Design review of an antibody Fv against an Acinetobacter AlpA family phage regulatory protein

The site on this Acinetobacter AlpA family phage regulatory protein posed a mixed chemical problem. Three arginines shared a largely helical surface with a tyrosine, a tryptophan and a glycine-rich loop, so a binder had to accommodate positive charge, nonpolar surface and exposed backbone together.

Target sequence: MSGPYLKTTEVGQRYGGVSGRTLHRWQQTRDFPKPAISYRGGASLWKIEDLEDWEQKQFTQLGTA

Starting Fv: VH: QVQLVQSGAEMKKPGASVKVSCKASGYTFTKYLIHWVRQAPGQGLEWMGWINPSNGNTNYAQKFQDWVTMTRDTSINTAYMELRLRSDDTAVYYCAREGPEFIGDGLGDWGQGTLVTVSS VL: DIQMTQSPSFLSASVGDRVTITCRASQGVSKELAWYQQKPGKAPKLLIYAASSLRRGVPSRFGGSGSGTEFTLTISSLQPEDFATYYCQQLDVEPFTFGPGTKVEIK

A model of the two together, with the target as the first chain:
């Protein structure tokens, strides 16, 4: 069982294998959450809760648009 | 029933500019990027760039960087592509909305296309 | 810029045939690949996104696979309405380049 955080590659796999470049672009274009933790020279970590919240917003937009 | 309705065909001379409009309906205009893609007669698809309607930010293919301007008017849910024309710019110009698949990228909704003919 | 190629450029096939179209990227694009169908005089239609995910409403005979630099579109049993030109597009890094297309015609 993973902890409450996902690395960039794990986040990419969650969304069908998208790259870290795409995840960065989505922060600018789709309001994708920024990593909760970013180490200088190290990995970025996202909270699973933040990803689930973003997913909920995307589903609501599709369902109501 | 997402719709992207584009302006009508244009006939232009080299050196003129054309401004193609793309009016969106059936969704929240500011939530999805609009891409512009062109197709010369008998040729494949060529990506030109995108605009983010929420803030007006753009990304252009390098080939078009000095020639194209993409804008939008959020009060009328319309995106625009203006191109300073050269003789080889005859093509159908499409607008397309990114998404809206729940996960992933792709151009899911397309305008009907606008033929721009450049003749001497 | 990422160069995209497709093979074959043209194929002739019969209704009921299994058709495979290959798309190759000049550098890795993860699974950031889409497939489109285009009929003459019409806008392209999105079939597959994220290399293998079928867009809602697209018939299940269409399938996609691949990752990195090599991708395939498969039509498991070709139907009369499937005769069209098919394009791949990478969406990993701008410019989001398309492949040159594969025309599928009736034998």
């Amino acid at each position: 069982m993973s902890g409450p955080y996902l690395k960039t590659t794990e986040v990419g796999q969650r969304y069908g294998g998208v790259s870290g470049r795409t995840l960065h672009r989505w922060q600018q274009t789709r309001d994708f959450p920024k990593p909760a933790i970013s180490y200088r020279g190290g990995a970025s970590l996202w909270k699973i809760e933040d990803l689930e919240d973003w997913e909920q917003k995307q589903f609501t937009q599709l369902g109501t648009a | 029933q997402v719709q992207l309705v584009q302006s009508g065909a244009e006939m232009k001379k080299p050196g003129a500019s054309v401004k193609v409009s793309c009016k969106a309906s059936g969704y929240t205009f500011t939530k999805y990027l609009i891409h512009w893609v062109r197709q010369a007669p008998g040729q494949g698809l060529e990506w030109m760039g995108w605009i983010n309607p929420s803030n007006g930010n753009t990304n252009y293919a390098q080939k078009f960087q000095d020639w194209v301007t993409m804008t939008r008017d959020t009060s009328i849910n319309t995106a625009y592509m203006e191109l300073r024309l050269r003789s080889d710019d005859t093509a159908v110009y499409y607008c397309a909305r990114e998404g809206p698949e729940f996960i992933g990228d792709g151009l899911g909704d397309w305008g009907q296309g606008t033929l721009v003919t450049v003749s001497s | 810029d990422i160069q995209m190629t497709q093979s074959p450029s043209f194929l002739s096939a019969s209704v009921g045939d299994r058709v495979t179209i290959t798309c190759r990227a000049s550098q890795g694009v993860s699974k950031e690949l889409a497939w489109y169908q285009q009929k003459p005089g019409k806008a392209p239609k999105l079939l597959i996104y994220a290399a293998s995910s079928l867009r809602r409403g697209v018939p299940s005979r269409f399938g996609g696979s691949g990752s990195g630099t090599e991708f395939t579109l498969t039509i498991s049993s070709l139907q009369p309405e499937d005769f069209a030109t098919y394009y791949c597009q990478q969406l990993d890094v701008e410019p989001f380049t398309f492949g040159p297309g594969t025309k599928v015609e009736i034998k």

All structures were computed, and every verdict on binding came from a prediction about the interface, not a measurement. Numbering is sequential along each chain and follows no antibody scheme. Binder residues are labelled heavy-chain or light-chain. Each trial edited the reference, meaning the best design so far, which was initially the starting Fv.

1. Heavy-chain Lys31→Phe replaced a residue resting against target Gln61, and light-chain Ala50→Lys one that grazed target Gly16. This variant was predicted to be a weaker binder than the reference and was dropped. It could not be placed reliably on the target, so no contacts explained the loss.

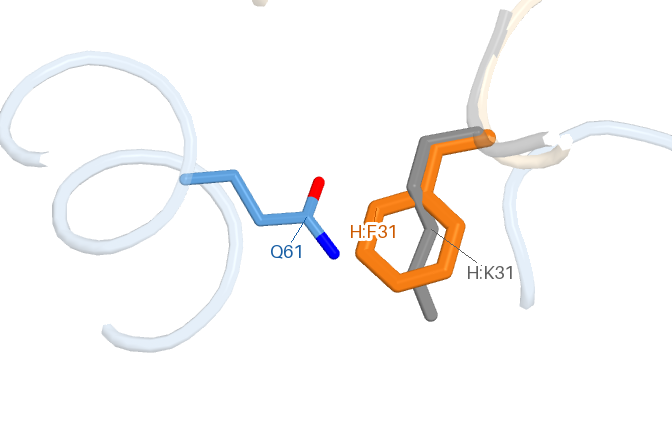
Heavy-chain Lys31→Phe is overlaid on the reference pose near target Gln61, with the old side chain gray, the new one orange and target residues blue. These views use one predicted model apiece and draw its polar contacts as dashes; the text goes by what most predictions agree on, which may be fewer bonds.

2. Heavy-chain Glu101→Asn and Phe102→Thr came with light-chain Arg55→Tyr. The glutamate had brushed target Arg30, the phenylalanine had lain against target Glu55, Gln58 and Phe59, and the light-chain arginine had no stable contact. The change hurt predicted binding and was not kept. The pose was too uncertain to suggest a cause.

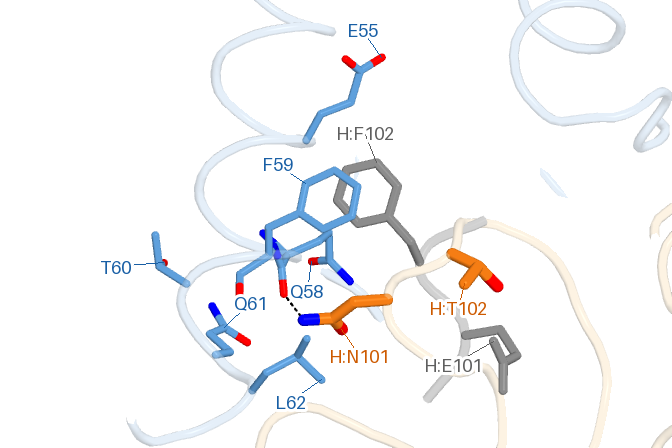
Heavy-chain Phe102→Thr and Glu101→Asn are shown with target Glu55, Gln58 and Phe59.

3. Heavy-chain Thr28→Phe and Pro100→Leu accompanied light-chain Lys31→Met. The threonine had no regular partner, the proline had grazed target Leu62, and the lysine had met target Gly17 through packing and a hydrogen bond between backbones. According to the model, these edits left binding about unchanged, and the reference stayed. No dependable pose emerged to show why.

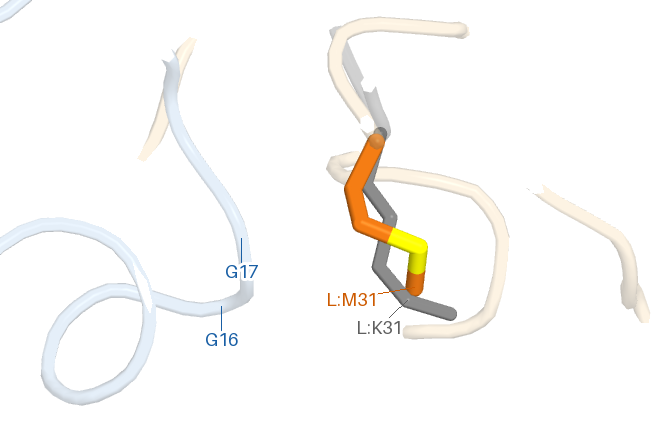
Light-chain Lys31→Met is shown with target Gly16 and Gly17.

4. The edits were light-chain Lys31→Ser, Asp92→Ser and Val93→Glu. The lysine had contacted target Gly17, the aspartate target Ser19, Arg21 and Arg25, and the valine target Arg21. The predicted hold was neither tighter nor looser, so the reference stood. The salt bridge to target Arg21 moved to light-chain Glu93, while light-chain Ser92 hydrogen-bonded to that arginine. One acid may have stood in for the other.

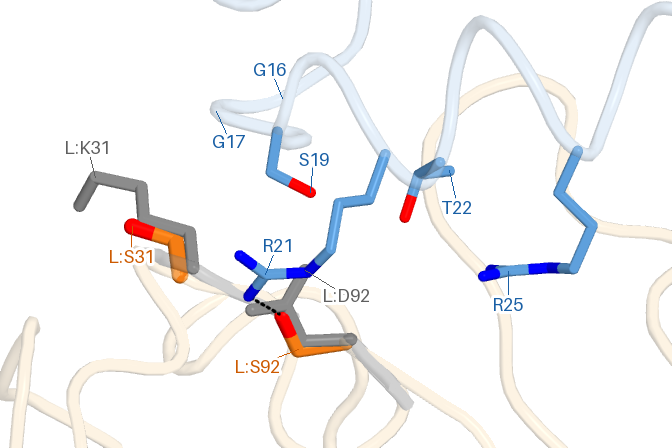
Light-chain Asp92→Ser and Lys31→Ser are shown with target Gly17, Ser19, Arg21 and Arg25.

5. Heavy-chain Leu33→Val, Glu98→Arg and Phe102→Thr altered, respectively, a contact with target Thr29, a salt bridge to target Arg30, and packing against target Glu55, Gln58 and Phe59. The predicted interface was far better, and this variant became the reference. Heavy-chain Val33 kept its contact, Thr102 only skimmed target Arg30, and heavy-chain Arg98 lay against that arginine while hydrogen-bonding to target Gln58. The heavy-chain Ile103 backbone also bonded to target Arg30. Arginines can stack despite their like charges, which may have helped, but no edit was isolated.

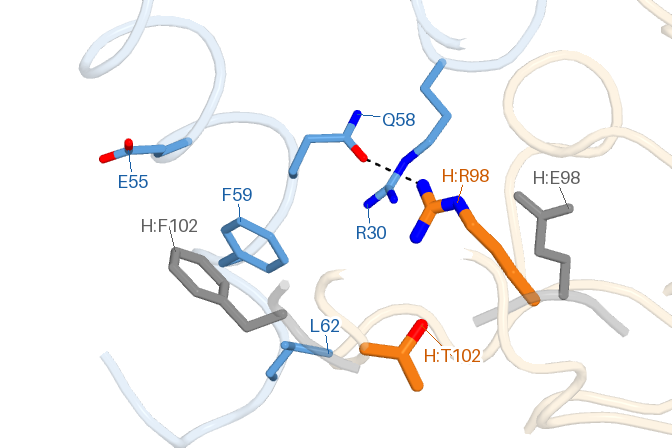
Heavy-chain Phe102→Thr and Glu98→Arg are shown with target Arg30, Glu55, Gln58 and Phe59.

6. Heavy-chain Trp50→Thr, Arg98→Gln and Ile103→Leu replaced side chains lying against target Thr29, Arg30 and Tyr15, respectively. With these edits, the binder ended up binding far worse in the prediction, and they were discarded. No reliable pose was found, leaving lost packing only a possible explanation.

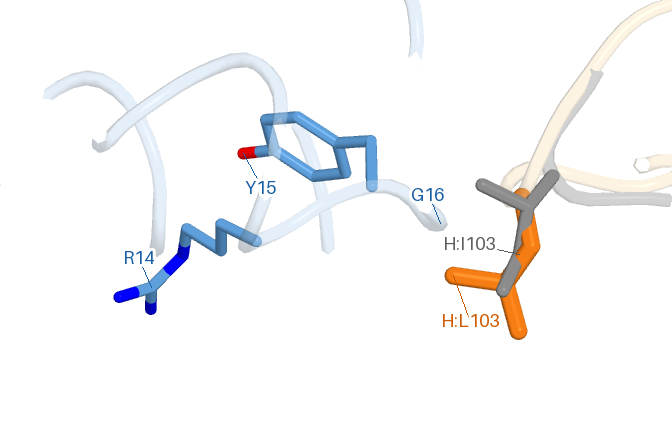
Heavy-chain Ile103→Leu is shown with target Arg14, Tyr15 and Gly16.

7. Heavy-chain Asn57→Lys and Ile103→Val joined light-chain Ser30→Leu. The asparagine had no lasting contact, the isoleucine had engaged target Tyr15 and Arg30, and the serine had hydrogen-bonded to the target Gly17 backbone. This variant was a stronger predicted binder and became the reference. Heavy-chain Lys57 reached target Gln28, heavy-chain Val103 stayed on target Tyr15, and light-chain Leu30 covered target Gly17, Val18 and Ser19. Broader packing probably outweighed the lost hydrogen bonding.

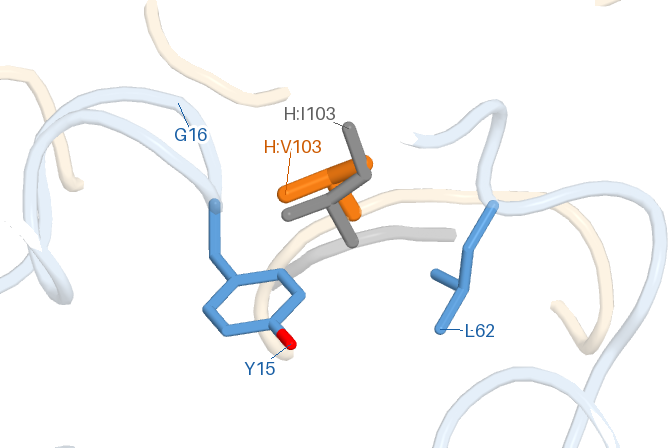
Heavy-chain Ile103→Val is shown with target Tyr15, Gly16 and Leu62.

8. Heavy-chain Arg98→Asp and Asp105→Trp were combined with light-chain Phe96→Gln. The arginine had rested on target Arg30 and the phenylalanine on target Arg25, while the aspartate had salt-bridged both and hydrogen-bonded to target Trp26. The change hurt predicted binding badly and was rejected. Heavy-chain Asp98 paired with target Arg30, but heavy-chain Trp105 offered only packing, against target Tyr15, Val18 and Trp26. Removing an acid from between two arginines plausibly cost more than these contacts repaid.

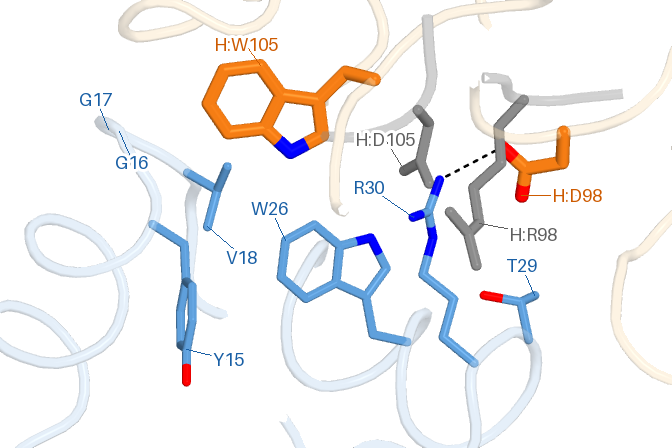
Heavy-chain Asp105→Trp and Arg98→Asp are shown with target Tyr15, Val18, Trp26 and Arg30.

9. The edits were heavy-chain Tyr32→Asp, Gly104→Phe and Asp105→Glu. The tyrosine had no steady partner, the glycine backbone had bonded to target Arg30, and the aspartate had held target Arg25, Trp26 and Arg30. According to the model, the edits decreased binding, so none was kept. Heavy-chain Asp32 paired with target Arg30, and heavy-chain Phe104 met target Tyr15 and Gly16. Heavy-chain Glu105 retained target Trp26 but neither salt bridge, suggesting that its extra length or its bulky neighbour misplaced the charge.

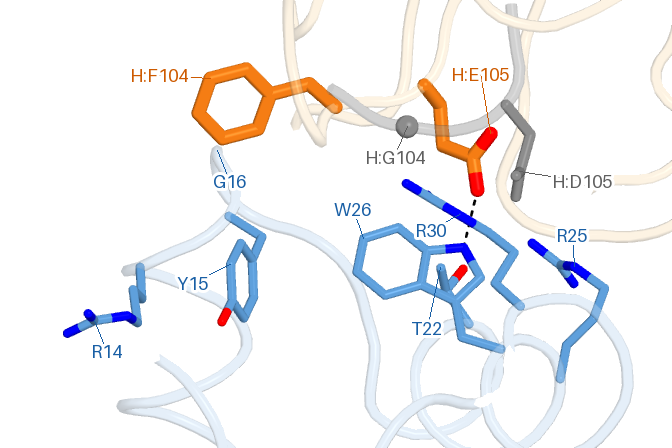
Heavy-chain Asp105→Glu and Gly104→Phe are shown with target Tyr15, Arg25, Trp26 and Arg30.

10. Heavy-chain Tyr32→Glu changed a residue without stable contacts, and light-chain Phe96→Thr removed a ring from target Arg25. The predicted hold was tighter, and both edits entered the reference. Neither new residue touched the target consistently. Instead, light-chain Glu94 packed against and salt-bridged target Arg25, and heavy-chain Lys31 met target Gln61, although heavy-chain Asp105 lost its bridge to target Arg30. Removing the ring may have given the light-chain acid access, since that pairing also appeared in trial 8.

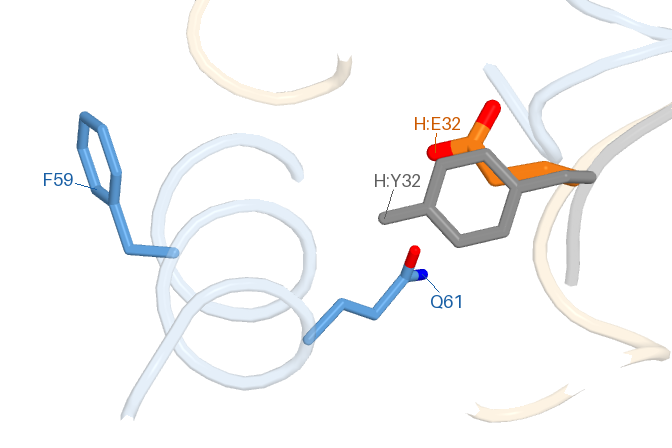
Heavy-chain Tyr32→Glu is shown with target Phe59 and Gln61.

11. Heavy-chain Pro100→Ala, Gly104→Phe and Asp105→Asn came together. The proline had leaned on target Leu62, the glycine had brushed target Trp26 and Arg30, and the aspartate had bonded to target Arg25 and Trp26. The computed interface was worse than that of the reference, which stayed. Heavy-chain Asn105 hydrogen-bonded to target Trp26 and Arg30 but, being neutral, could form no salt bridge. That loss, the alanine's fainter contact or the phenylalanine's bulk could each have contributed.

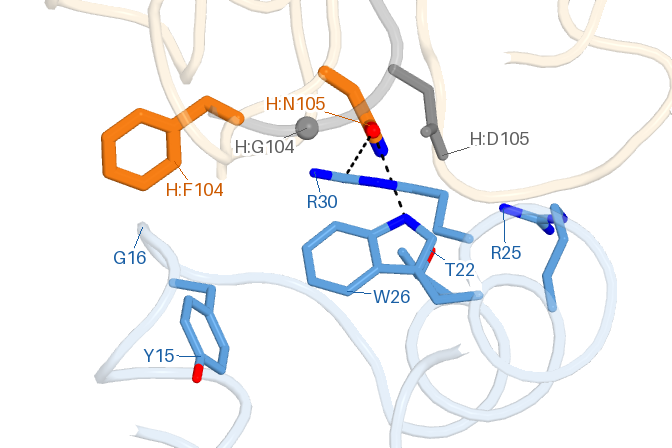
Heavy-chain Asp105→Asn and Gly104→Phe are shown with target Tyr15, Arg25, Trp26 and Arg30.

12. Heavy-chain Glu32→Gln replaced an acid with no regular partner, and heavy-chain Pro100→Ile a residue against target Leu62. The binder ended up with about the same predicted binding, and the reference was retained. The glutamine hydrogen-bonded to target Gln61, and the isoleucine preserved the proline's contact, suggesting some tolerance at both positions.

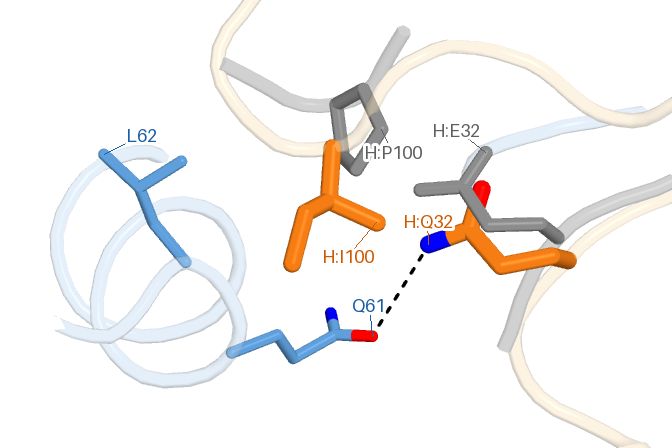
Heavy-chain Pro100→Ile and Glu32→Gln are shown with target Gln61 and Leu62.

13. Light-chain Leu91→Phe and Asp92→Leu changed residues whose backbones bonded to target Arg25. The aspartate had also hydrogen-bonded to target Ser19 and salt-bridged target Arg21. This variant was predicted to be a far weaker binder and was dropped. Both bonds to target Arg25 survived, but the aspartate's side-chain interactions vanished, as did light-chain contacts with target Gly17. Unlike in trial 4, no new acid compensated, which may explain the difference.

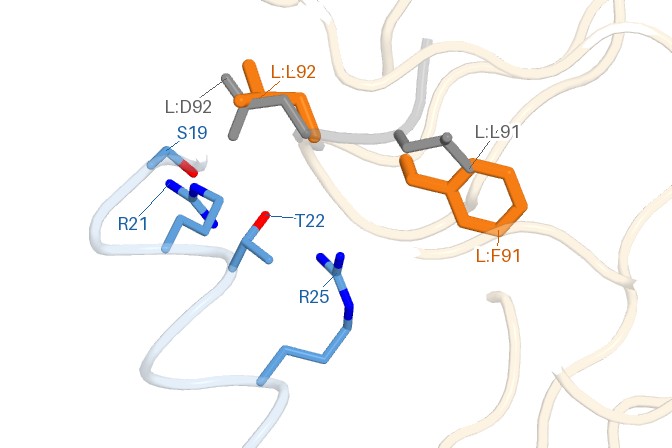
Light-chain Asp92→Leu and Leu91→Phe are shown with target Ser19, Arg21 and Arg25.

14. Heavy-chain Lys31→Gly and Val103→Ile altered contacts with target Gln61 and Tyr15, while light-chain Leu30→Ser altered the cover over target Gly17 through Ser19. The change hurt modelled binding and was not carried forward. The isoleucine still met target Tyr15, but the new glycine and serine hardly reached their partners, and light-chain Lys31 lost its backbone bond to target Gly17. Thinner packing was the likely cause.

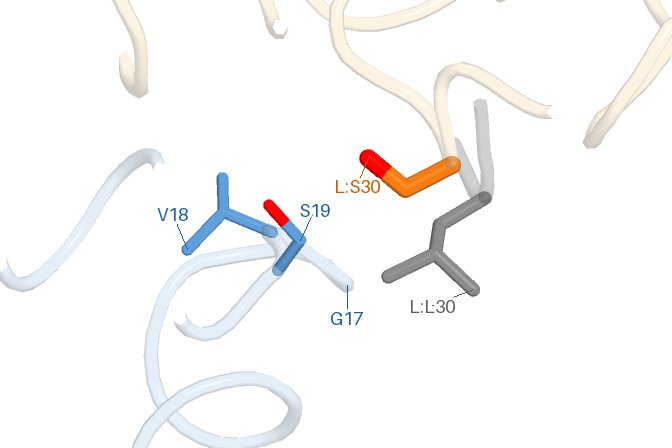
Light-chain Leu30→Ser is shown with target Gly17, Val18 and Ser19.

15. Heavy-chain Asn52→Trp replaced a hydrogen-bond partner of the target Gln28 backbone, and light-chain Leu30→Met the residue covering target Gly17 through Ser19. According to the model, the pair decreased binding, and the reference stood. The tryptophan settled on target Thr29 without that bond, while the methionine kept only target Val18 and Ser19. Either loss might have mattered.

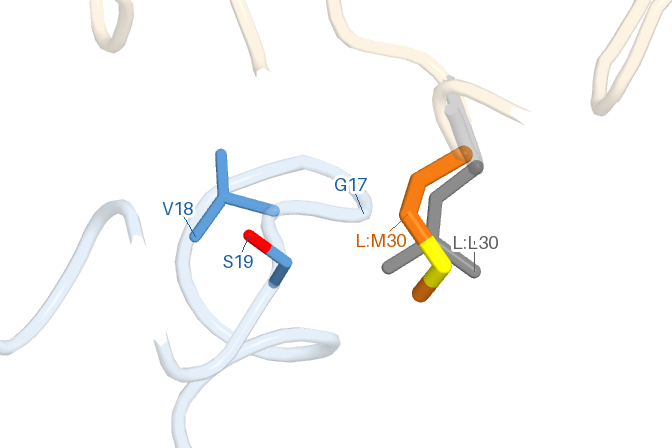
Light-chain Leu30→Met is shown with target Gly17, Val18 and Ser19.

16. The edits were heavy-chain Trp50→Asn, Arg98→Glu and Val103→Thr, at positions touching target Thr29, Arg30 and Tyr15, respectively. The predicted hold was far looser, and the variant was rejected. No trustworthy pose explained this, but the echo of trial 6 suggested that at least one of these binder residues was important.

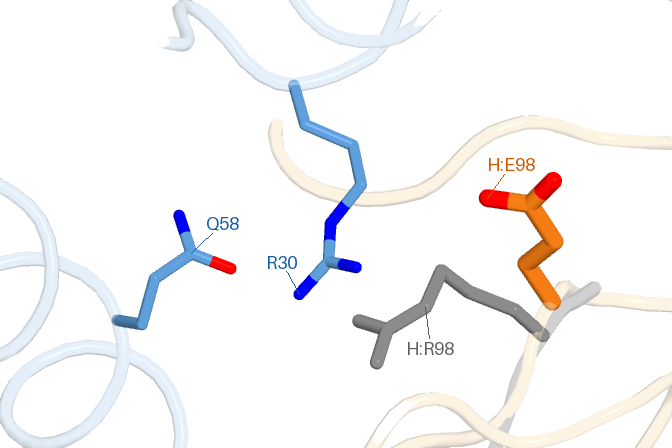
Heavy-chain Arg98→Glu is overlaid on the reference pose near target Arg30 and Gln58.

17. Heavy-chain Lys31→His changed the residue against target Gln61, and heavy-chain Asp105→Phe the acid bonded to target Arg25 and Trp26. The predicted interface was far worse than that of the reference, which was kept. The histidine preserved its contact, whereas the phenylalanine met only target Val18, and light-chain Lys31 lost its backbone bond to target Gly17. Removing the acid was the likelier cause.

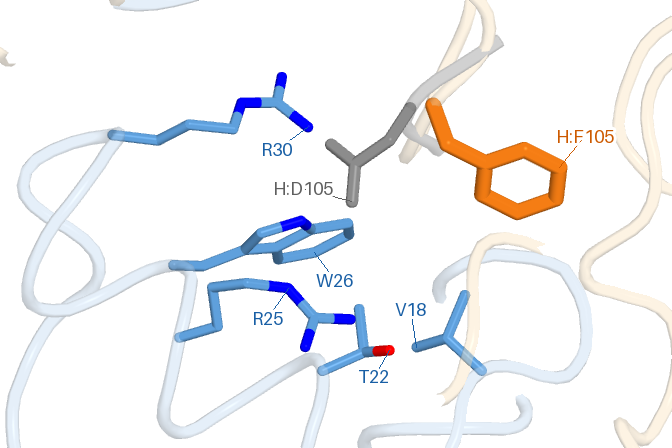
Heavy-chain Asp105→Phe is shown with target Val18, Arg25 and Trp26.

The best design overall came from trial 10: VH: QVQLVQSGAEMKKPGASVKVSCKASGYTFTKEVIHWVRQAPGQGLEWMGWINPSNGKTNYAQKFQDWVTMTRDTSINTAYMELRLRSDDTAVYYCARRGPETVGDGLGDWGQGTLVTVSS VL: DIQMTQSPSFLSASVGDRVTITCRASQGVLKELAWYQQKPGKAPKLLIYAASSLRRGVPSRFGGSGSGTEFTLTISSLQPEDFATYYCQQLDVEPTTFGPGTKVEIK

It carried heavy-chain Tyr32→Glu, Leu33→Val, Asn57→Lys, Glu98→Arg, Phe102→Thr and Ile103→Val, with light-chain Ser30→Leu and Phe96→Thr. Its interface was modelled with confidence, and its predicted binding was far better than that of the starting Fv.

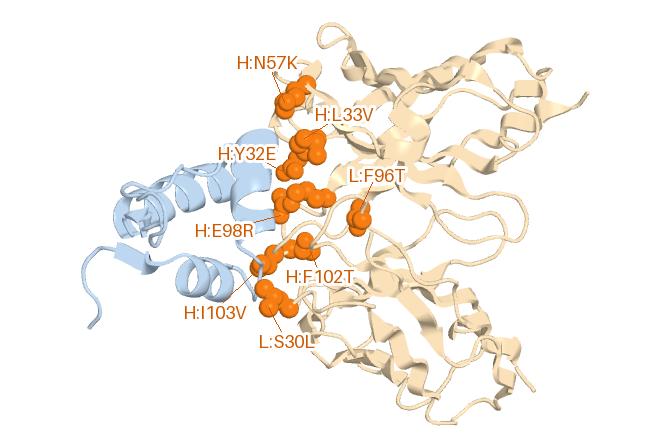
The final complex is shown with the target pale blue, the binder pale orange and side chains that differ from the start as orange spheres.

The predictions favored precisely placed acids: heavy-chain Asp105 for target Arg25 and Trp26, light-chain Glu94 for target Arg25, and light-chain Asp92, or perhaps an acid next to it, for target Arg21. Simple charge matching did not extend to target Arg30, where designs with heavy-chain Arg98 outranked those with an acid at that position.

Around these charges, they favored packing by heavy-chain Val33 and Trp50 on target Thr29, heavy-chain Lys57 on target Gln28, heavy-chain Val103 on target Tyr15, and light-chain Leu30 across the glycine-rich loop. Hydrogen bonds ran from heavy-chain Asn52 to target Gln28 and from light-chain Glu32 to target Ser19 and Thr22.

The predictions argued against replacing heavy-chain Asp105, adding bulk at heavy-chain Gly104, leaving target Arg21 without an acid, or changing heavy-chain Trp50, Arg98 and Val103 together. Because every trial combined edits, these preferences for individual residues remained inferences.